Interviewer: The target is a BLUF domain-containing protein from a Gammaproteobacteria bacterium.

Target sequence: MGPCRLNYRSVAKPEVLNTDALSKLVYRAASNNRQLGVCGVLIVSDGRFLQVLEGQSKFVNNIYAKIFKDKRHHDIELISFESVVKTEFHDWDMKLFKLDDIEEHVRELLINKYSVVDNKIQFIDDAVLITSLLLDMKHLKN

Starting minibinder: SSSASLAFRSGRSRFTLRLTFDRDDRVVGISLSFPRGASPERGQRVWEELERAAEEAAALGLTRAETVRARRSSRSPELRLLQ

This is the structural model for those sequences.
């Protein structure tokens, strides 16, 4: 099978939500992902994480095993795991999008398009919609 | 191309497997979707088993019908087919 894509969501502990803690988390994740040929995107909104990982199945799965044991978040829910024809996020070792930092008008458009309530992403349960959301955010050149 | 969908249970977790086939009826992809509350650890193991099974079916040159039949008749300790 070709590369795979894994989607999960979780609730972040408050101590990891400050800018310095998030920057350190993302930097270390990007370094590890690069060594394994894995691409990733992390969305942070209202204390919640939504993350996508792409790469070879064994490496993505090994990274996910570490993620669900990580004590910096809880209530981890796997949304989907699928083989894909091509990766969509290969430019990014780990890209961070803080939804609260997006212009309000743009955020409202994304919420209306994807049925996200009050900047909360917990109602996105469809891997196709998650990929579409992330591609829209990529094209906004943030 | 075509697809087949199968519903499975692993412990208390339910999930949907979609198999994707090319024009020669060979399996070329799998997709697993997990409802809310599915165990993250169990999802990992389910993926590993089903990916291996799909790769075996492709290596053996199984048709769509043979691939679906093999999944329905599997005696996996982790997976139970739902009707």
């Amino acid at each position: 099978m070709g590369p795979c894509r894994l989607n999960y969501r979780s609730v972040a502990k408050p101590e990891v939500l400050n800018t310095d803690a998030l920057s350190k988390l993302v930097y270390r994740a990007a370094s590890n992902n690069r060594q394994l040929g894995v691409c990733g995107v992390l969305i942070v909104s209202d204390g919640r994480f939504l993350q996508v990982l792409e790469g070879q199945s064994k490496f993505v799965n090994n990274i996910y095993a570490k993620i669900f044991k990580d004590k910096r978040h809880h209530d981890i829910e796997l949304i989907s795991f699928e083989s894909v024809v091509k990766t969509e996020f290969h430019d990014w070792d780990m890209k961070l999008f803080k939804l609260d930092d997006i212009e309000e008008h743009v955020r409202e458009l994304l919420i209306n398009k994807y049925s996200v309530v009050d900047n909360k992403i917990q109602f996105i349960d469809d891997a196709v919609l998650i990929t579409s959301l992330l591609l829209d955010m990529k094209h906004l050149k943030n | 191309s075509s697809s087949a969908s199968l519903a499975f249970r692993s412990g208390r977790s339910r999930f949907t497997l979609r198999l994707t086939f090319d024009r020669d009826d060979r399996v070329v992809g799998i997709s697993l979707s997990f409802p809310r509350g599915a165990s993250p650890e169990r999802g990992q193991r389910v993926w590993e088993e089903l990916e291996r099974a799909a790769e075996e079916a492709a290596a053996l040159g199984l048709t769509r019908a043979e691939t679906v039949r093999a999944r329905r008749s599997s005696r996996s300790p982790e997976l139970r087919l739902l009707q």

Designer: The structures and binding effects here, however plausible, are computed rather than measured.

Interviewer: After mutating the binder's Gly11 to Asp, does it bind the target more or less avidly?

Designer: Far less avidly, the prediction says. Neither residue makes steady contact with the target from this loop, so the contacts don't explain it. The loop may need glycine's flexibility.

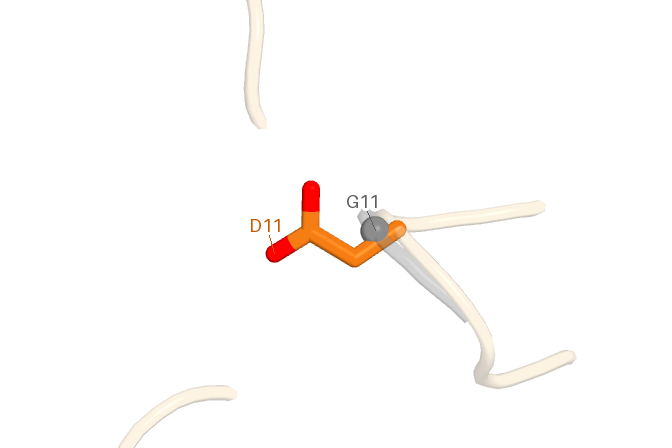
Gly11 to Asp, with no target residue near enough to draw; close-ups show old side chains gray, new ones orange and target residues blue. The close-ups each come from a single predicted structure, whose polar contacts are dashed; only those that persist from model to model count as bonds in the text.

Interviewer: Tell me whether Pro40 to Glu affects binding.

Designer: It seems to: predicted binding weakens sharply. Pro40, in the binder's first helix, rests against the target's Tyr64 and Phe68. With glutamate, no reliable complex emerges, perhaps because a charge suits that aromatic patch poorly.

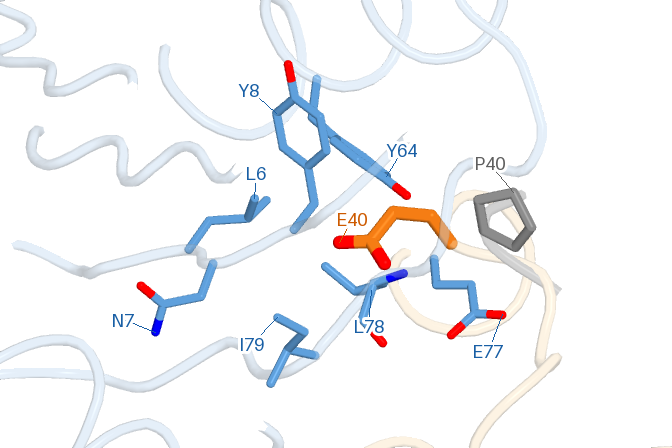
Pro40 to Glu, overlaid on the earlier design's position, near target Tyr64, Glu77, Leu78 and Ile79.

Interviewer: Would Leu32 to Glu with Glu51 to Asp disrupt binding?

Designer: Yes, severely in the prediction. Leu32, in the binder's third strand, pairs backbone to backbone with target Phe81, while Glu51 in the helix hydrogen-bonds to target Ser57. The mutant has no convincing placement, and either mutation could be responsible.

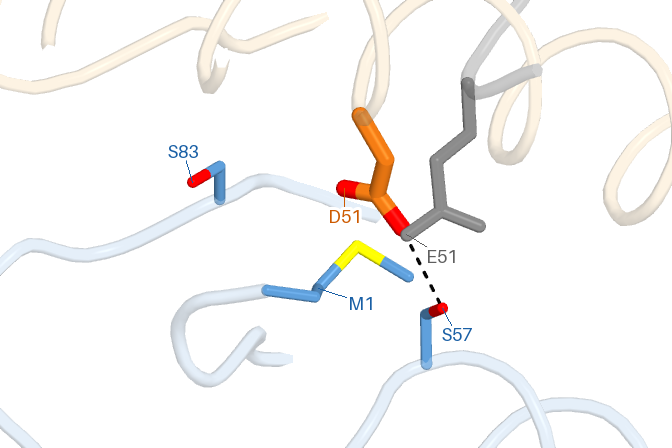
Glu51 to Asp, near target Met1, Ser57 and Ser83.

Interviewer: After Ser33 to Arg and Gly43 to Leu, is binding more or less avid?

Designer: More avid, as modelled. Ser33 only grazes target Ile79, whereas arginine forms a salt bridge with target Glu82. Gly43 hardly reaches target Leu78, whereas leucine nestles against Tyr64, Leu78 and Phe81, plausibly filling a hydrophobic gap.

The binder also shifts. Its Pro40 gains contact with target Ala65, and its Trp47 with Ser57 and Ser83, while its Phe34, Glu41 and Gln44 lose contacts. Neither mutation can take sole credit, and both enter the running best.

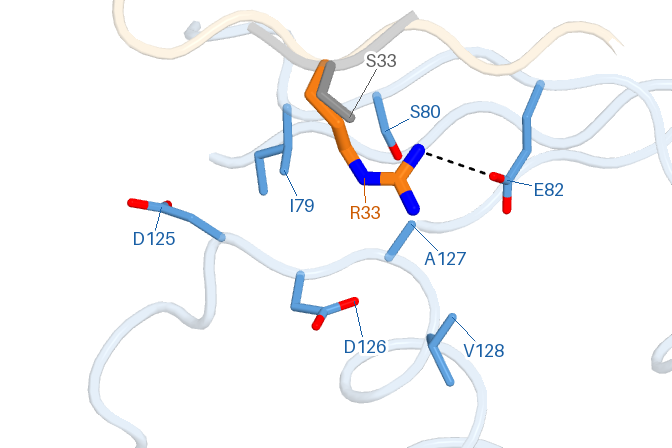
Ser33 to Arg, near target Ile79, Glu82, Asp125 and Ala127.

Interviewer: Tell me whether Gly29 to Arg affects binding.

Designer: Predicted binding weakens greatly. Gly29, in the third strand, just brushes target Ser83, and arginine adds a hydrogen bond to that residue's backbone. That gain leaves the loss unexplained.

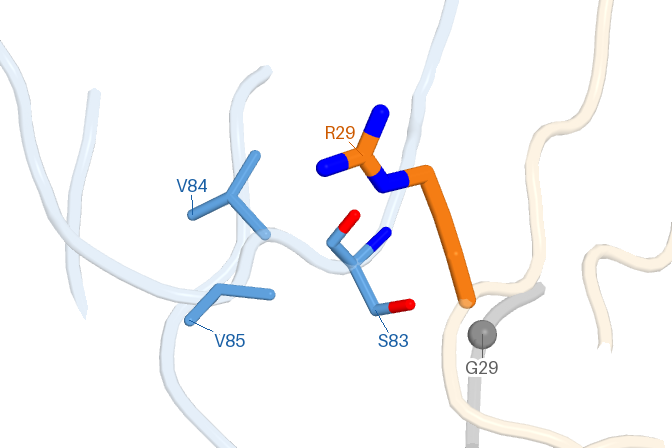
Gly29 to Arg, near target Ser83, Val84 and Val85.

Interviewer: Would Pro35 to Leu disrupt binding?

Designer: No, it is predicted to enhance it. Neither residue steadily touches the target, but the binder's Phe34 gains contact with target Ile79 and Ser80, and its Gly37 forms a backbone hydrogen bond to target Glu77. Removing proline's constraint may let the strand settle closer. Leu35 joins the running best.

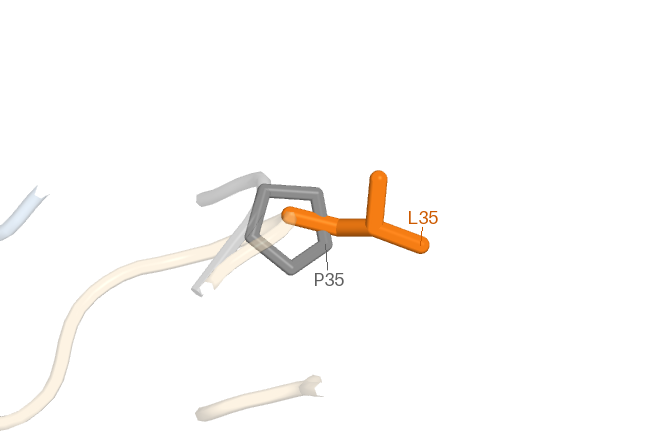
Pro35 to Leu, with no target residue near enough to draw.

Interviewer: After Arg33 to Gln, is binding more or less avid?

Designer: Apparently neither; predicted binding looks unchanged. The salt bridge to target Glu82 and the contact with Ala127 give way to a hydrogen bond with the backbone of Asp125. The charge seems dispensable, though the running best keeps arginine.

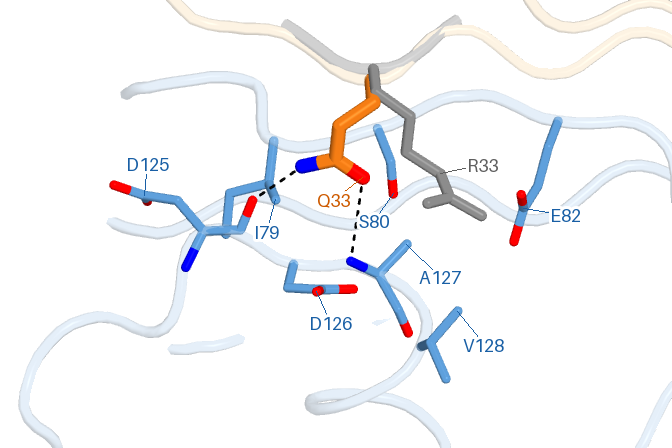
Arg33 to Gln, near target Glu82, Asp125 and Ala127.

Interviewer: Tell me whether Trp47 to Asn affects binding.

Designer: It seems to: computed binding drops steeply. From the binder's helix, Trp47 lies against target Cys4, Ser57, Phe81, Glu82 and Ser83. Asparagine gives no dependable complex, probably because it cannot cover that broad surface.

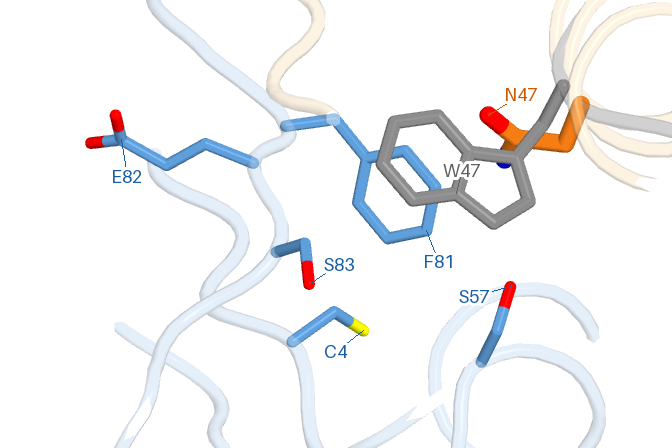
Trp47 to Asn, near target Cys4, Ser57, Phe81, Glu82 and Ser83.

Interviewer: Would Arg33 to Asn with Pro40 to Arg disrupt binding?

Designer: Yes, heavily, by the prediction. In the running best, Arg33 pairs with target Glu82, while Pro40 touches target Tyr64, Ala65 and Phe68 and makes a backbone hydrogen bond to Asn61. The mutant's placement is uncertain. A second charged residue at 40 is suspect, but its effect isn't isolated.

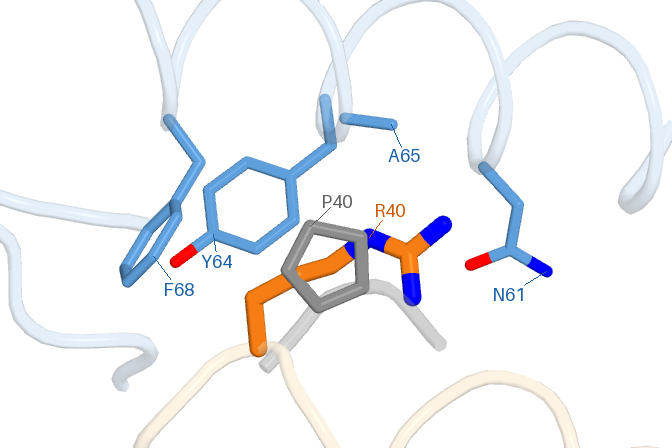
Pro40 to Arg, near target Asn61, Tyr64, Ala65 and Phe68.

Interviewer: After Gly37 to Ile and Trp47 to Leu, is binding more or less avid?

Designer: Much less avid, as modelled. No credible complex remains to preserve Gly37's loop hydrogen bond to target Glu77 or Trp47's contacts around target Phe81. Isoleucine might strain the loop, leucine might be too small, or both.

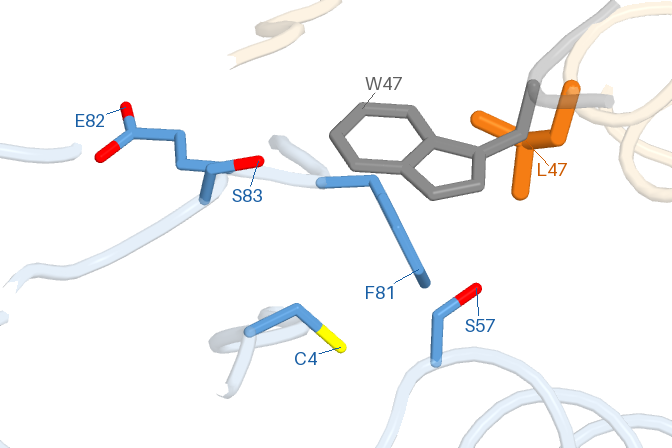
Trp47 to Leu, near target Cys4, Ser57, Phe81, Glu82 and Ser83.

Interviewer: Tell me whether Leu32 to Phe with Arg33 to Leu affects binding.

Designer: Predicted binding weakens markedly. Phe32 keeps the backbone pairing with target Phe81 and adds side-chain contact there. Leu33 touches target Glu82 but cannot form a salt bridge. Despite gains at the binder's Ser31 and Trp47, its Phe34 loses target Ile79 and Ser80, and its Gly37 loses Glu77. Either mutation may unsettle that end of the strand.

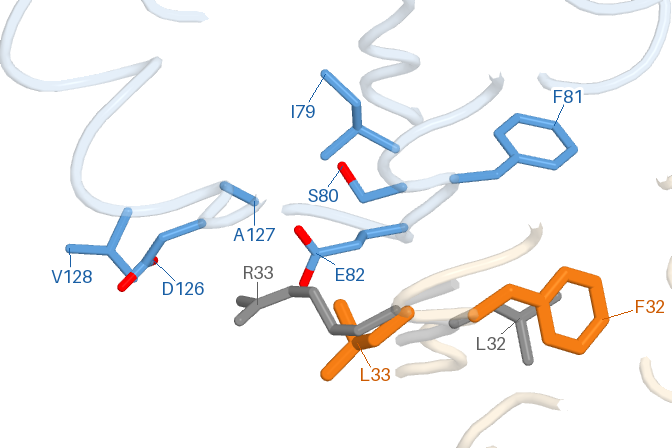
Leu32 to Phe and Arg33 to Leu, near target Ile79, Ser80, Phe81 and Glu82.

Interviewer: Would Pro40 to Ala disrupt binding?

Designer: No, predicted binding looks undisturbed. Alanine still touches target Tyr64 and Ala65, though it loses Phe68 and the bond to Asn61, and the binder's Ala38 and Leu43 lose Tyr64. A small nonpolar residue seems sufficient. Proline stays in the running best.

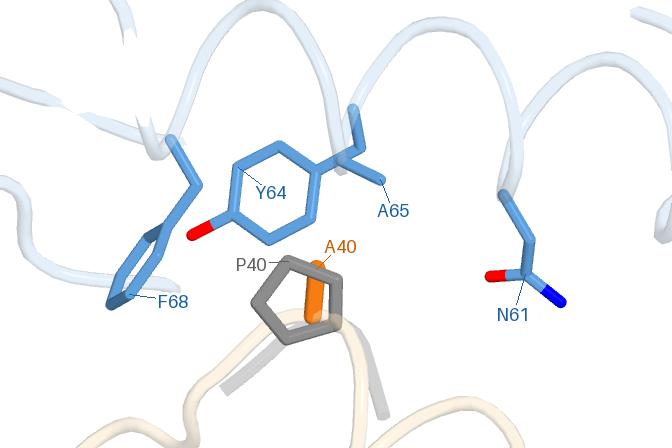
Pro40 to Ala, near target Asn61, Tyr64, Ala65 and Phe68.

Interviewer: After Ser31 to Pro and Ser39 to Ala, is binding more or less avid?

Designer: Far less avid, the prediction suggests. Ser31 hydrogen-bonds to target Glu82, while Ser39 in the loop only skims target Tyr64 and Phe68. The mutant finds no clear binding position. Proline could distort the paired strand, but the mutations aren't separated.

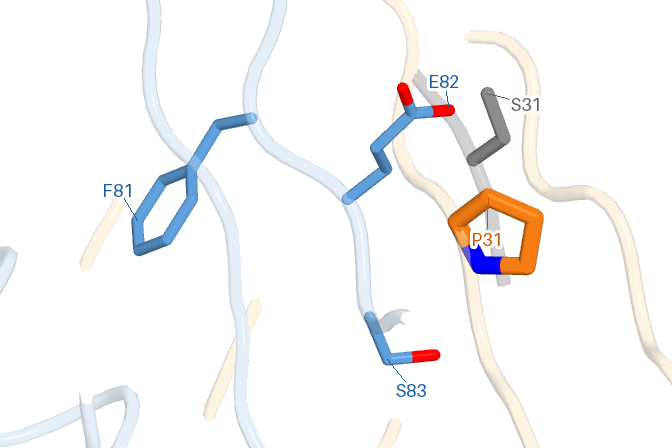
Ser31 to Pro, near target Phe81, Glu82 and Ser83.

Interviewer: Tell me whether Glu51 to Lys affects binding.

Designer: It doesn't appear to in the prediction. Glu51 now only grazes target Met1 and Ser57, and lysine grazes Met1, which may be why reversing the charge matters little. The binder's Gly37 and Pro40 lose backbone hydrogen bonds without evident cost. The mutation isn't kept.

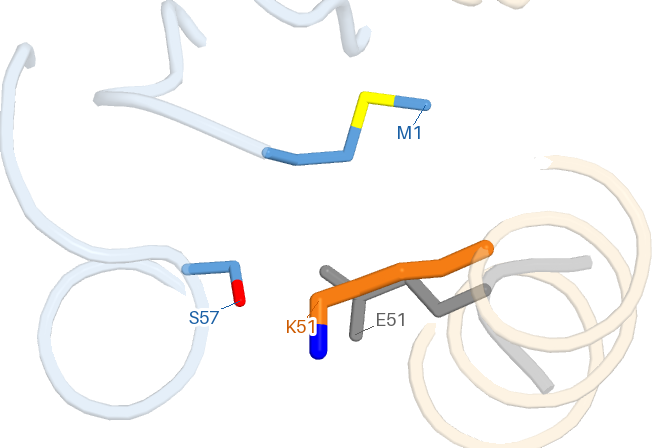
Glu51 to Lys, near target Met1 and Ser57.

Interviewer: Would Arg33 to Gln with Gly61 to Arg disrupt binding?

Designer: No, modelled binding is about the same. Gln33 trades the salt bridge for hydrogen bonds to the backbone of target Asp125 and Ala127, and the binder's Trp47 loses target Ser57. Loop position 61 of the binder has no steady target contact either way. Neither mutation is kept.

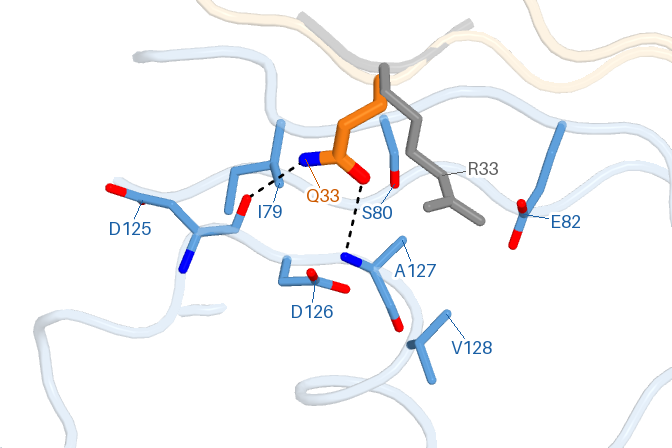
Arg33 to Gln, near target Glu82, Asp125 and Ala127.

Interviewer: After Thr16 to Val, is binding more or less avid?

Designer: Apparently neither, as computed. Both are similarly shaped residues suited to the binder's second strand, and neither steadily contacts the target. Threonine stays.

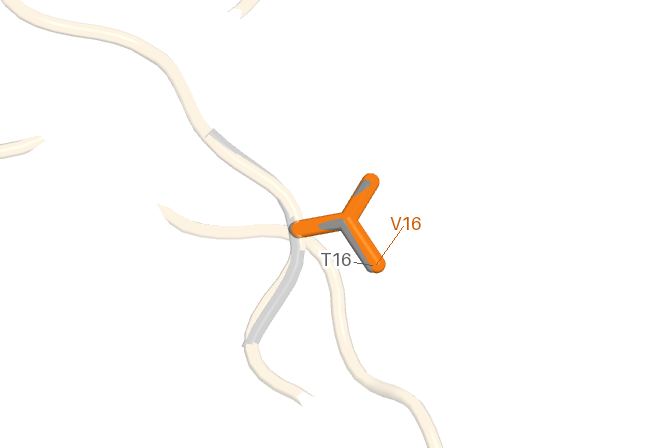
Thr16 to Val, with no target residue near enough to draw.

Interviewer: Tell me whether Pro40 to Leu affects binding.

Designer: It seems to: predicted binding weakens. Leucine gives up proline's contacts with target Asn61, Tyr64, Ala65 and Phe68, and only brushes Leu78. The binder's Gln44 gains contact with target Asn61, but its Gly37 and Ala38 lose backbone hydrogen bonds. Since alanine is tolerated, leucine is probably too bulky.

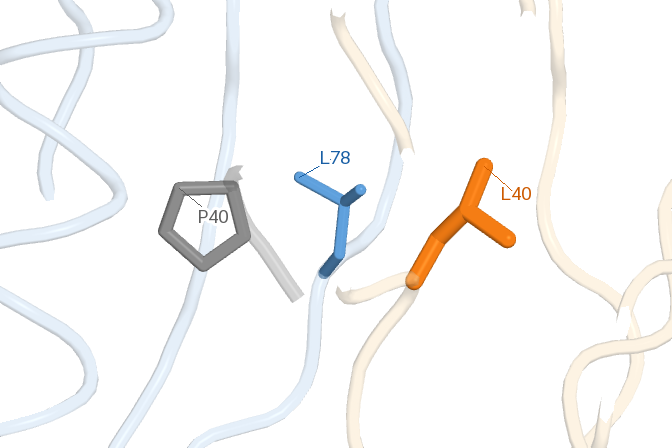
Pro40 to Leu, with the old binder overlaid on the new position, near target Leu78.

Interviewer: Would Trp47 to Met disrupt binding?

Designer: Yes, the predicted loss is large. Of tryptophan's target partners, methionine keeps only Phe81. The binder's Ser31 gains contact with target Glu82, but its Gly37 loses Glu77, and its Ala38 and Leu43 lose Tyr64. Hydrophobicity seems insufficient without the broad ring.

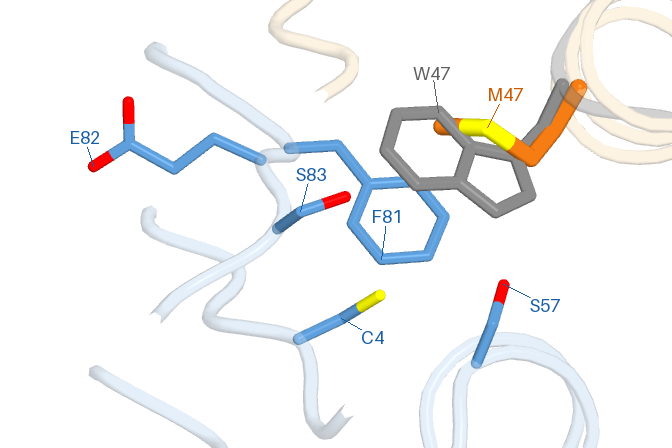
Trp47 to Met, near target Cys4, Ser57, Phe81, Glu82 and Ser83.

Interviewer: Which design is best overall?

Designer: The one carrying Ser33 to Arg, Pro35 to Leu and Gly43 to Leu. It is predicted to bind far better than the start, with a confidently modelled interface.

Final sequence: SSSASLAFRSGRSRFTLRLTFDRDDRVVGISLRFLRGASPERLQRVWEELERAAEEAAALGLTRAETVRARRSSRSPELRLLQ

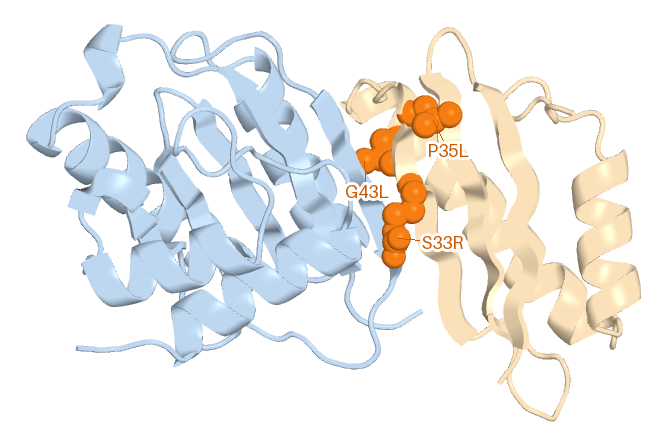
The whole final complex, with the target pale blue, the binder pale orange and side chains that differ from the start as orange spheres.

Interviewer: What does this target want from a binder?

Designer: The predictions favor a strand whose Ile30, Leu32 and Phe34 pair backbone to backbone with target Ser83, Phe81 and Ile79. Along it, they favor Ser31 bonding to target Glu82, a long polar arginine or glutamine at 33, and leucine over proline at 35. The following loop adds backbone bonds to target Glu77 and Tyr64.

In the binder's helix, they favor tryptophan at 47, spanning the surface around target Phe81, and compact proline or alanine at 40, against Tyr64 and Ala65. Leu43 sits among target Tyr64, Leu78 and Phe81, though its benefit is seen only alongside Arg33.

They disfavor smaller residues at 47, bulk or charge at 40, Asp at 11 and Arg at 29. Changes at 31, 32 and 37 also warrant caution, although those fare poorly only in paired mutations.